# Side-chain swaps in a nanobody against a PadR family regulator

The target is a PadR family transcriptional regulator from Actinomycetes, or possibly one domain of it. The modelled site is almost entirely helical and mixes hydrophobic side chains with polar, often acidic ones.

Target sequence: MKRALLPYLVLRQLQEEPAHGYLILARLEQLGVHGVKSGTLYPLLRSMEENGEVTSHWQTADSGPARKVFQLSDQGIAAIELLTEWFSDLDFTEQDEERA

Starting binder, a 125-residue nanobody (VHH): QVQLVESGGGLVQAGGSLRLSCAASGFTDSLVIMAWFRRAPGKEREFVAAINVRRGSANYADSVKGRFTISRDHAKNTVSLQMNSLRPEDTAVYYCAAISPERVGGFFLYNFEYWGQGTRVTVSA

Modelled complex:
């Protein structure tokens, strides 16, 4: 279930704040979404960028190499808000309790 | 066969209004999200507005907020875009797009699967 919602969860992370890929991976682990590798996340972020949900820019660090920071576009904001409403209508919480 | 058909495009002077319509056919279930995108000559596709077909809640690109309104008609499986206070920079081909329930369940949340052929809007100065 959680891996099937990975694109939505990535957008939810970017809704909180812009982030580079390492931060997104760390937050997914904190949410209990384990085993997401950079080889999975970065192609997803590129697809989101190609589709217009996400944009990116290079940010210079005080030390070390520049990092690519991702943020939501207007389309991305619309997508997450509308899909959150759609998921709420499906009542996913009751499905989890019935499996217990 | 699932189809989206746009209509209502045309030539209008700056400050004017147009109403676009998108009719969906070939669906047995309600669509989840319908949206309008536009593409100006030499530019990439740009998000304009989207609507949750079930609830009627809508989201807009910043460039069109307050001027454009997206709405739906459940009975006709139709979505409309009312475009007011049009500007020359709104000139584009406008495309309707949609996500079905099966597509969202497959979790390509950001890849509209169904697209119309587009309707041309020209706003003259």
């Amino acid at each position: 279930m959680k891996r099937a919602l990975l694109p939505y969860l990535v957008l939810r992370q970017l809704q909180e704040e812009p982030a580079h890929g390492y931060l997104i991976l760390a937050r997914l682990e904190q949410l209990g979404v384990h085993g997401v590798k950079s080889g999975t996340l970065y192609p997803l972020l590129r697809s989101m960028e190609e589709n217009g949900e996400v944009t990116s820019h290079w940010q210079t660090a005080d030390s070390g190499p520049a990092r690519k920071v991702f943020q939501l576009s207007d389309q991305g904001i619309a997508a997450i808000e509308l899909l959150t409403e759609w998921f709420s209508d499906l009542d996913f919480t009751e499905q989890d309790e019935e499996r217990a | 066969q699932v189809q989206l058909v746009e209509s209502g495009g045309g030539l209008v002077q700056a400050g004017g209004s147009l109403r676009l319509s998108c009719a969906a056919s070939g669906f047995t279930d309600s669509l989840v999200i319908m949206a309008w995108f536009r593409r100006a000559p030499g530019k990439e596709r740009e998000f304009v507005a989207a609507i949750n077909v079930r609830r009627g809640s809508a989201n807009y690109a910043d460039s069109v907020k307050g001027r454009f309104t997206i709405s739906r008609d459940h009975a006709k499986n139709t979505v409309s875009l009312q475009m007011n206070s049009l500007r020359p920079e709104d000139t584009a081909v406008y495309y309707c797009a949609a996500i079905s329930p099966e597509r969202v369940g497959g979790f390509f949340l950001y890849n509209f699967e169904y697209w119309g052929q587009g309707t041309r809007v020209t706003v003259s100065a």

All structures and binding outcomes here come from computation, and none has been measured. Residues are numbered sequentially along each chain, not by an antibody scheme. Each design is made from, and compared with, the best so far, called the working design. Swaps are always in the binder.

## 1. I51F and Y110R

Taken together, I51F in CDR2 and Y110R in CDR3 are predicted to disfavor binding. Neither the start nor this variant can be placed reliably on the target, so contacts cannot explain the result. The start remains the working design.

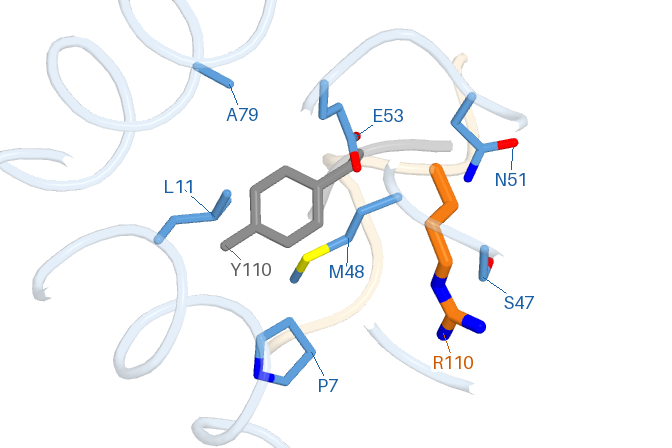
Y110R near target S47, N51 and E53, with the old side chain gray, the new one orange and target residues blue. Dashes in these pictures mark polar contacts in a single prediction; the text follows the consensus of the predictions, so the two can differ.

## 2. I33A

The predicted effect of I33A, in CDR1, is strongly favorable for binding. The binder now takes up a defined pose, with A33 resting against target L82. A methyl group plausibly allows a close approach that the larger, branched isoleucine obstructs. I33A is carried forward.

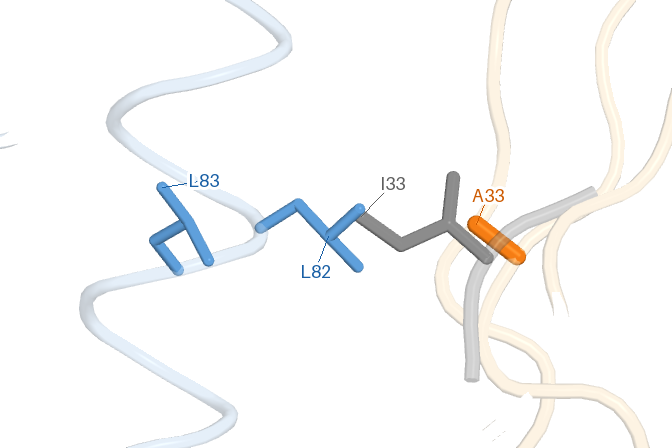
I33A beside target L82 and L83.

## 3. R55Y

Relative to the working design, R55Y in CDR2 is predicted to bind worse. R55 lies against target E85 and forms a salt bridge with D89. Tyrosine touches both and hydrogen-bonds to D89, while binder F107 gains contact with target P7. A neutral hydrogen bond seems a poor substitute for a positive charge on this acidic patch, and R55 stays.

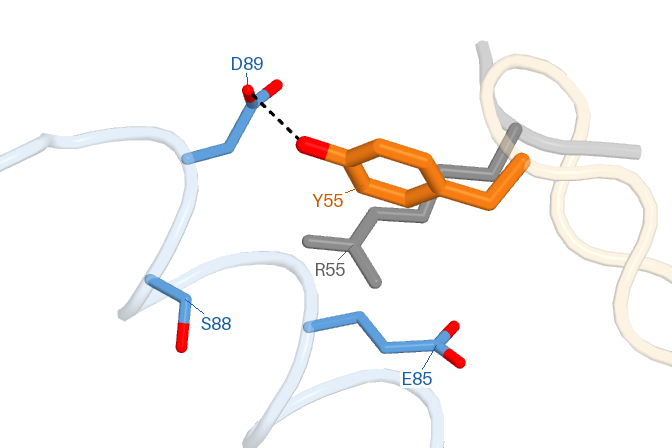
R55Y with target E85, S88 and D89.

## 4. R55N

Against the target, the R55N variant is predicted to perform far worse than the working design. The short, neutral asparagine hydrogen-bonds to target E85 but gives up the D89 salt bridge. Binder S57 loses its hydrogen bond to E85, binder N59 leaves target E81, and CDR3 contacts rearrange. This wider disturbance may explain why the cost exceeds that of tyrosine. The swap is dropped.

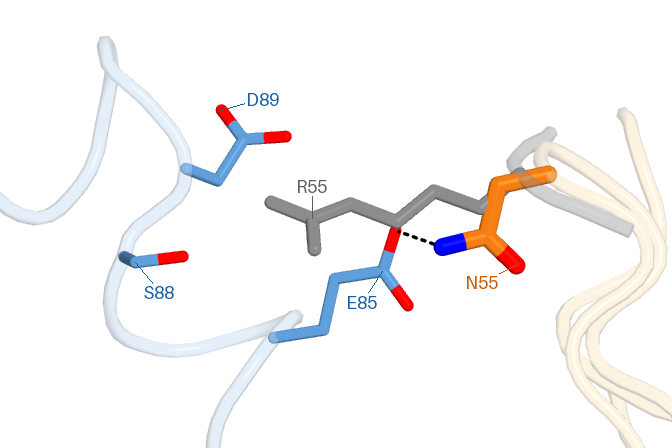
R55N with target E85, S88 and D89.

## 5. S57M and Y110F

S57M and Y110F, applied to this binder, yield a much looser predicted complex. Beforehand, S57 in CDR2 hydrogen-bonds to target E85, while Y110 meets target S47 and E53 and makes a backbone hydrogen bond with N51. The variant has no dependable pose. Each swap removes a hydroxyl, but their effects cannot be separated, and neither is kept.

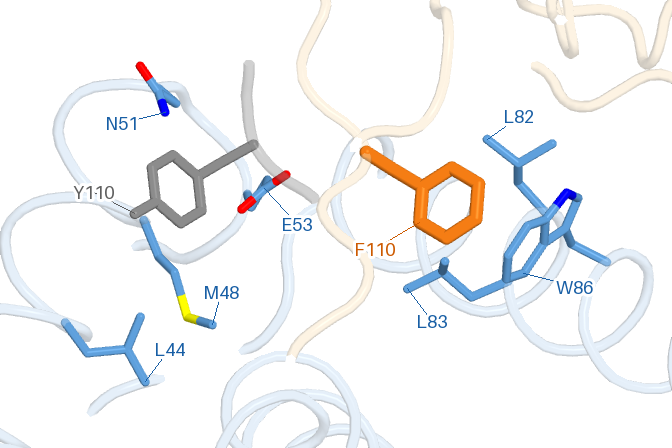
Y110F, laid onto the earlier design's pose, near target M48, N51, E53 and L82.

## 6. N52R

N52R, in CDR2, is predicted to render the binder less potent. N52 contacts target L82 and hydrogen-bonds to E85. Arginine keeps L82 and forms a salt bridge with E85, and binder Y110 gains target A79 and L82, but binder N59 loses E81. Accommodating the long side chain may cost more than the charge pair returns, so N52 stays.

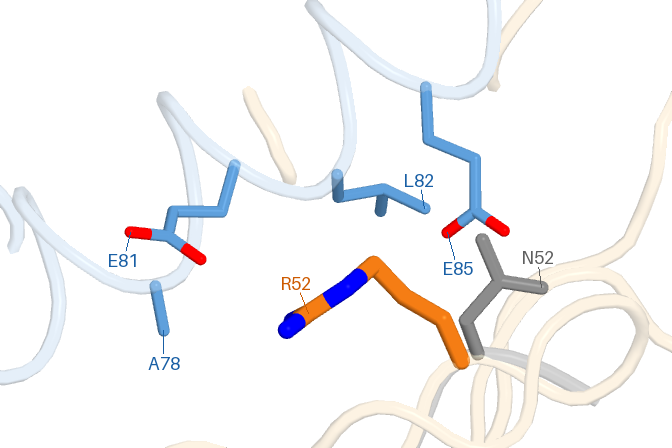
N52R among target A78, E81, L82 and E85.

## 7. F107L and Y110L

Taken as a pair, the CDR3 swaps F107L and Y110L appear to favor binding in the model. F107 has no persistent partner, and L107 only grazes target P7. Position 110 exchanges the polar target residues S47, N51 and E53 for A79 and L82, a hydrophobic surface that should suit leucine. Neither swap can be credited alone, and both join the working design.

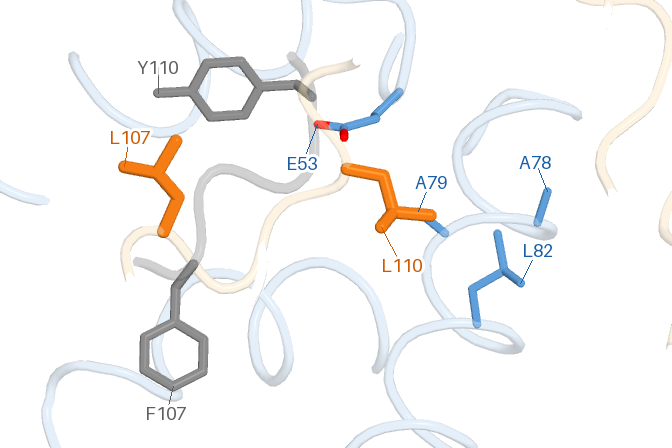
Y110L and F107L, with the old binder laid onto the new pose, near target E53, A78, A79 and L82.

## 8. R54Y

The computed effect of R54Y, in CDR2, is unfavorable for binding. R54 forms a salt bridge with target D89, whereas tyrosine finds no lasting contact. Losing the charge pair probably outweighs the added packing of binder P101 on target W86. R54 is retained.

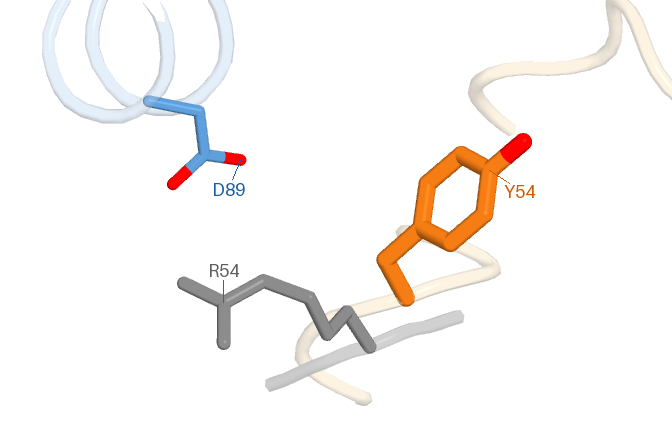
R54Y beside target D89.

## 9. V104Y

Compared with the working design, V104Y in CDR3 is predicted to bind about equally well. V104 touches target W86, while tyrosine does not settle on the target, and binder R54 also loses its packing against D89. The valine contact therefore seems to contribute little. The swap is not adopted.

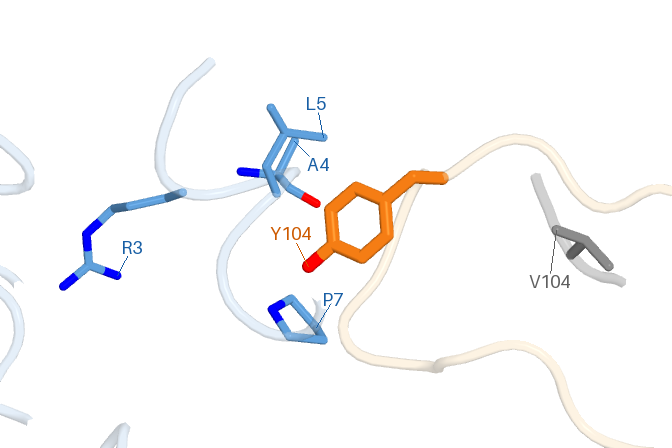
V104Y, with the old binder laid onto the new pose, near target R3, A4, L5 and P7.

## 10. R55G and L109V

The variant carrying R55G and L109V is predicted to perform worse against the target than the working design. Glycine gives up target E85 and the D89 salt bridge, while position 109 in CDR3 still meets target P7. The pose shifts, trading several other contacts. The missing arginine is a likely cause, given designs 3 and 4, although this pair does not isolate it. Both swaps are discarded.

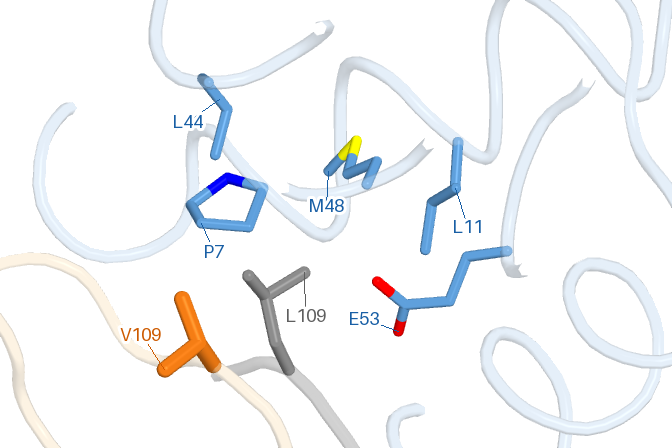
L109V near target P7, L11, L44 and M48.

## 11. N59L and L109F

Applied together, N59L in CDR2 and L109F are expected to yield a looser binder. L59 keeps target A78 and E81 and adds L82, and F109 keeps target P7 and adds L44. Other contacts form too, but binder N52 loses target L82 and binder V104 loses W86. The contacts do not clearly explain the decline, and neither swap is kept.

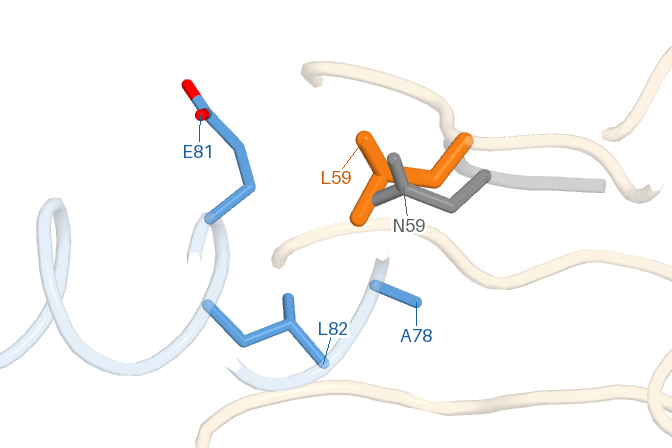
N59L with target A78, E81 and L82.

## 12. P101Y

P101Y, in CDR3, renders the binder more potent in the model. Proline only brushes target W86, whereas tyrosine lies against L83, W86 and F87. Binder V32 gains target L82 and binder F112 gains N51 and E53, while binder V104 leaves W86. The ring appears to cover a hydrophobic, partly aromatic patch that proline scarcely reaches. P101Y is carried forward.

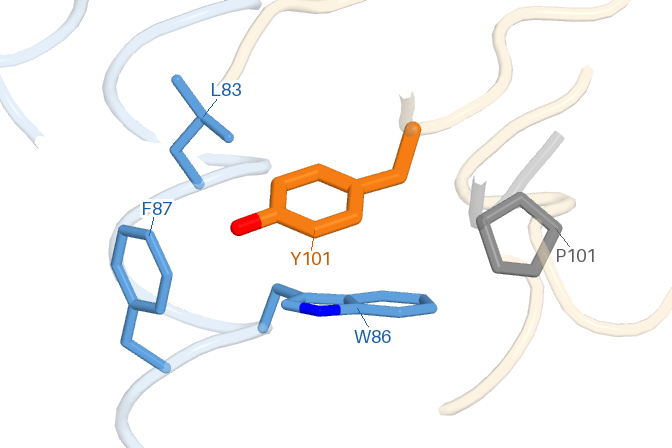
P101Y, with the old binder laid onto the new pose, beside target L83, W86 and F87.

## 13. R54F

Taken on its own, R54F is predicted to disfavor binding strongly. In the working design R54 now rests on target W86. Phenylalanine holds no stable contact, and binder V32 loses target L82. As in design 8, a rigid ring seems unable to reach the partners available to a long, flexible arginine. R54 stays.

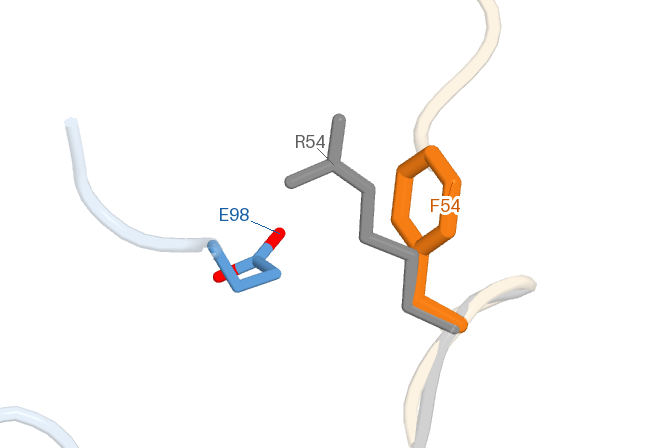
R54F, with the old binder laid onto the new pose, and target E98.

## 14. I99V

The modelled effect of I99V, in CDR3, is strongly unfavorable for binding. I99 makes only marginal contact with target L82, and valine makes none that persists. So small a change hardly explains the large penalty, though isoleucine may help support the loop. I99 is retained.

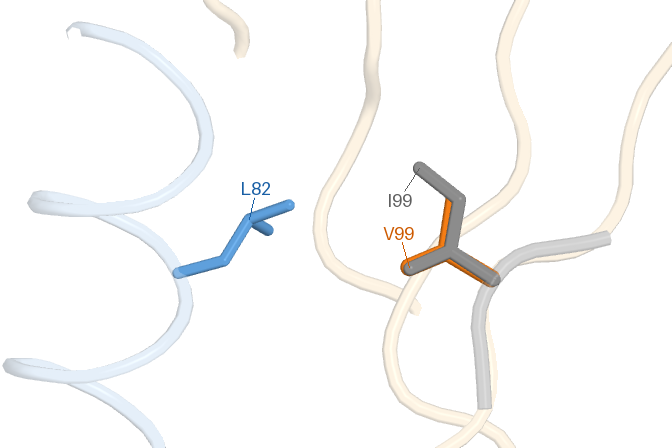
I99V beside target L82.

## 15. L107I

Set against the working design, L107I is predicted to bind far worse. L107 now sits against target A4 and P7, but the isoleucine variant cannot be positioned with confidence. The two side chains are isomers, which points to shape: branching next to the backbone may disturb the loop or its fit. The swap is dropped.

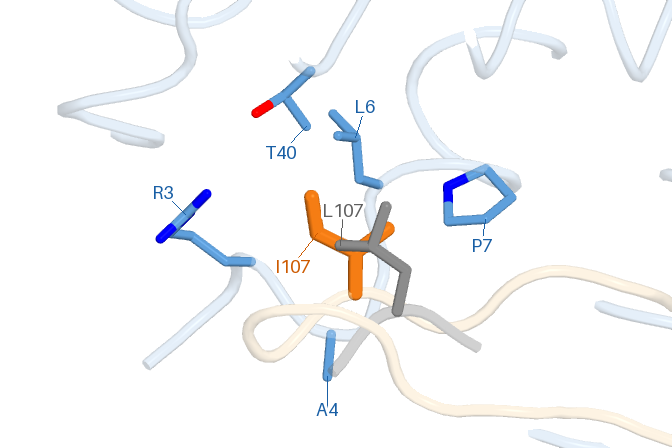
L107I near target R3, A4, L6 and P7.

## 16. L31W and F108S

Against the target, the variant with L31W in CDR1 and F108S in CDR3 is predicted to underperform the working design. L31 skims target W86, and tryptophan finds no regular partner. F108 contacts target A4 and L5 and shares a backbone-to-backbone hydrogen bond with A4, whereas serine only grazes L44, S47 and N51. The pose shifts, and binder L107 leaves target A4 and P7. Losing this N-terminal hold may be the cause, but the swaps are not separated. Neither is kept.

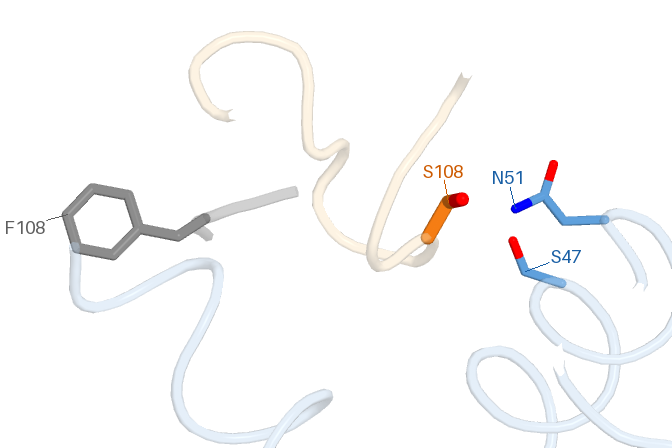
F108S, with the old binder laid onto the new pose, near target S47 and N51.

## 17. A33I

A33I, applied to the working design, is predicted to yield a much looser binder. Isoleucine still touches target L82, but the pose moves. Despite new contacts with target L83 and L90, binder V32 loses L82, and target A4 loses both its packing with binder L107 and its hydrogen bond with F108. Together with design 2, this suggests that bulk at position 33 pushes the binder out of register. A33 stays.

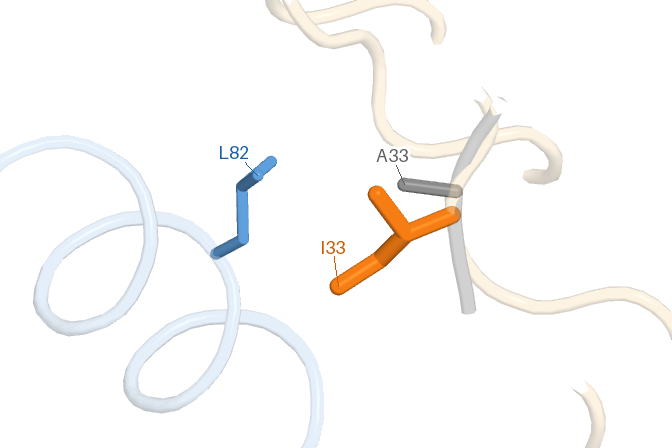
A33I beside target L82.

## Best design and interface preferences

The best design overall is design 12, which carries I33A, P101Y, F107L and Y110L. It is predicted to bind far better than the start, with moderate confidence in the modelled interface.

Final sequence: QVQLVESGGGLVQAGGSLRLSCAASGFTDSLVAMAWFRRAPGKEREFVAAINVRRGSANYADSVKGRFTISRDHAKNTVSLQMNSLRPEDTAVYYCAAISYERVGGLFLLNFEYWGQGTRVTVSA

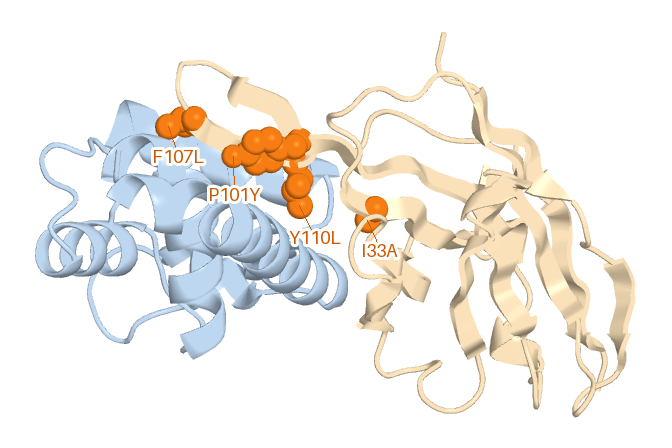
The whole final complex, with the target pale blue, the binder pale orange and side chains that differ from the start as orange spheres.

The predictions favor a small residue at binder position 33, against target L82, and an aromatic ring at 101, against L83, W86 and F87. They favor leucine at 107 and, on the evidence of paired swaps, phenylalanine at 108 and leucine at 109 on the target's N-terminal helix, with leucine at 110 on A79 and L83.

In CDR2 they favor arginine at 54, by target W86, and at 55, paired with D89, along with compact polar residues at 52 and probably 57 to hydrogen-bond with E85. Binder V32, F112 and framework residues including F37 and F47 also contact the target, but are not varied.

The predictions argue against bulk at 33, arginine at 52, aromatic rings at 54, loss of the charge at 55, shortening I99 and β-branching at 107. Added contacts alone do not ensure better predicted binding.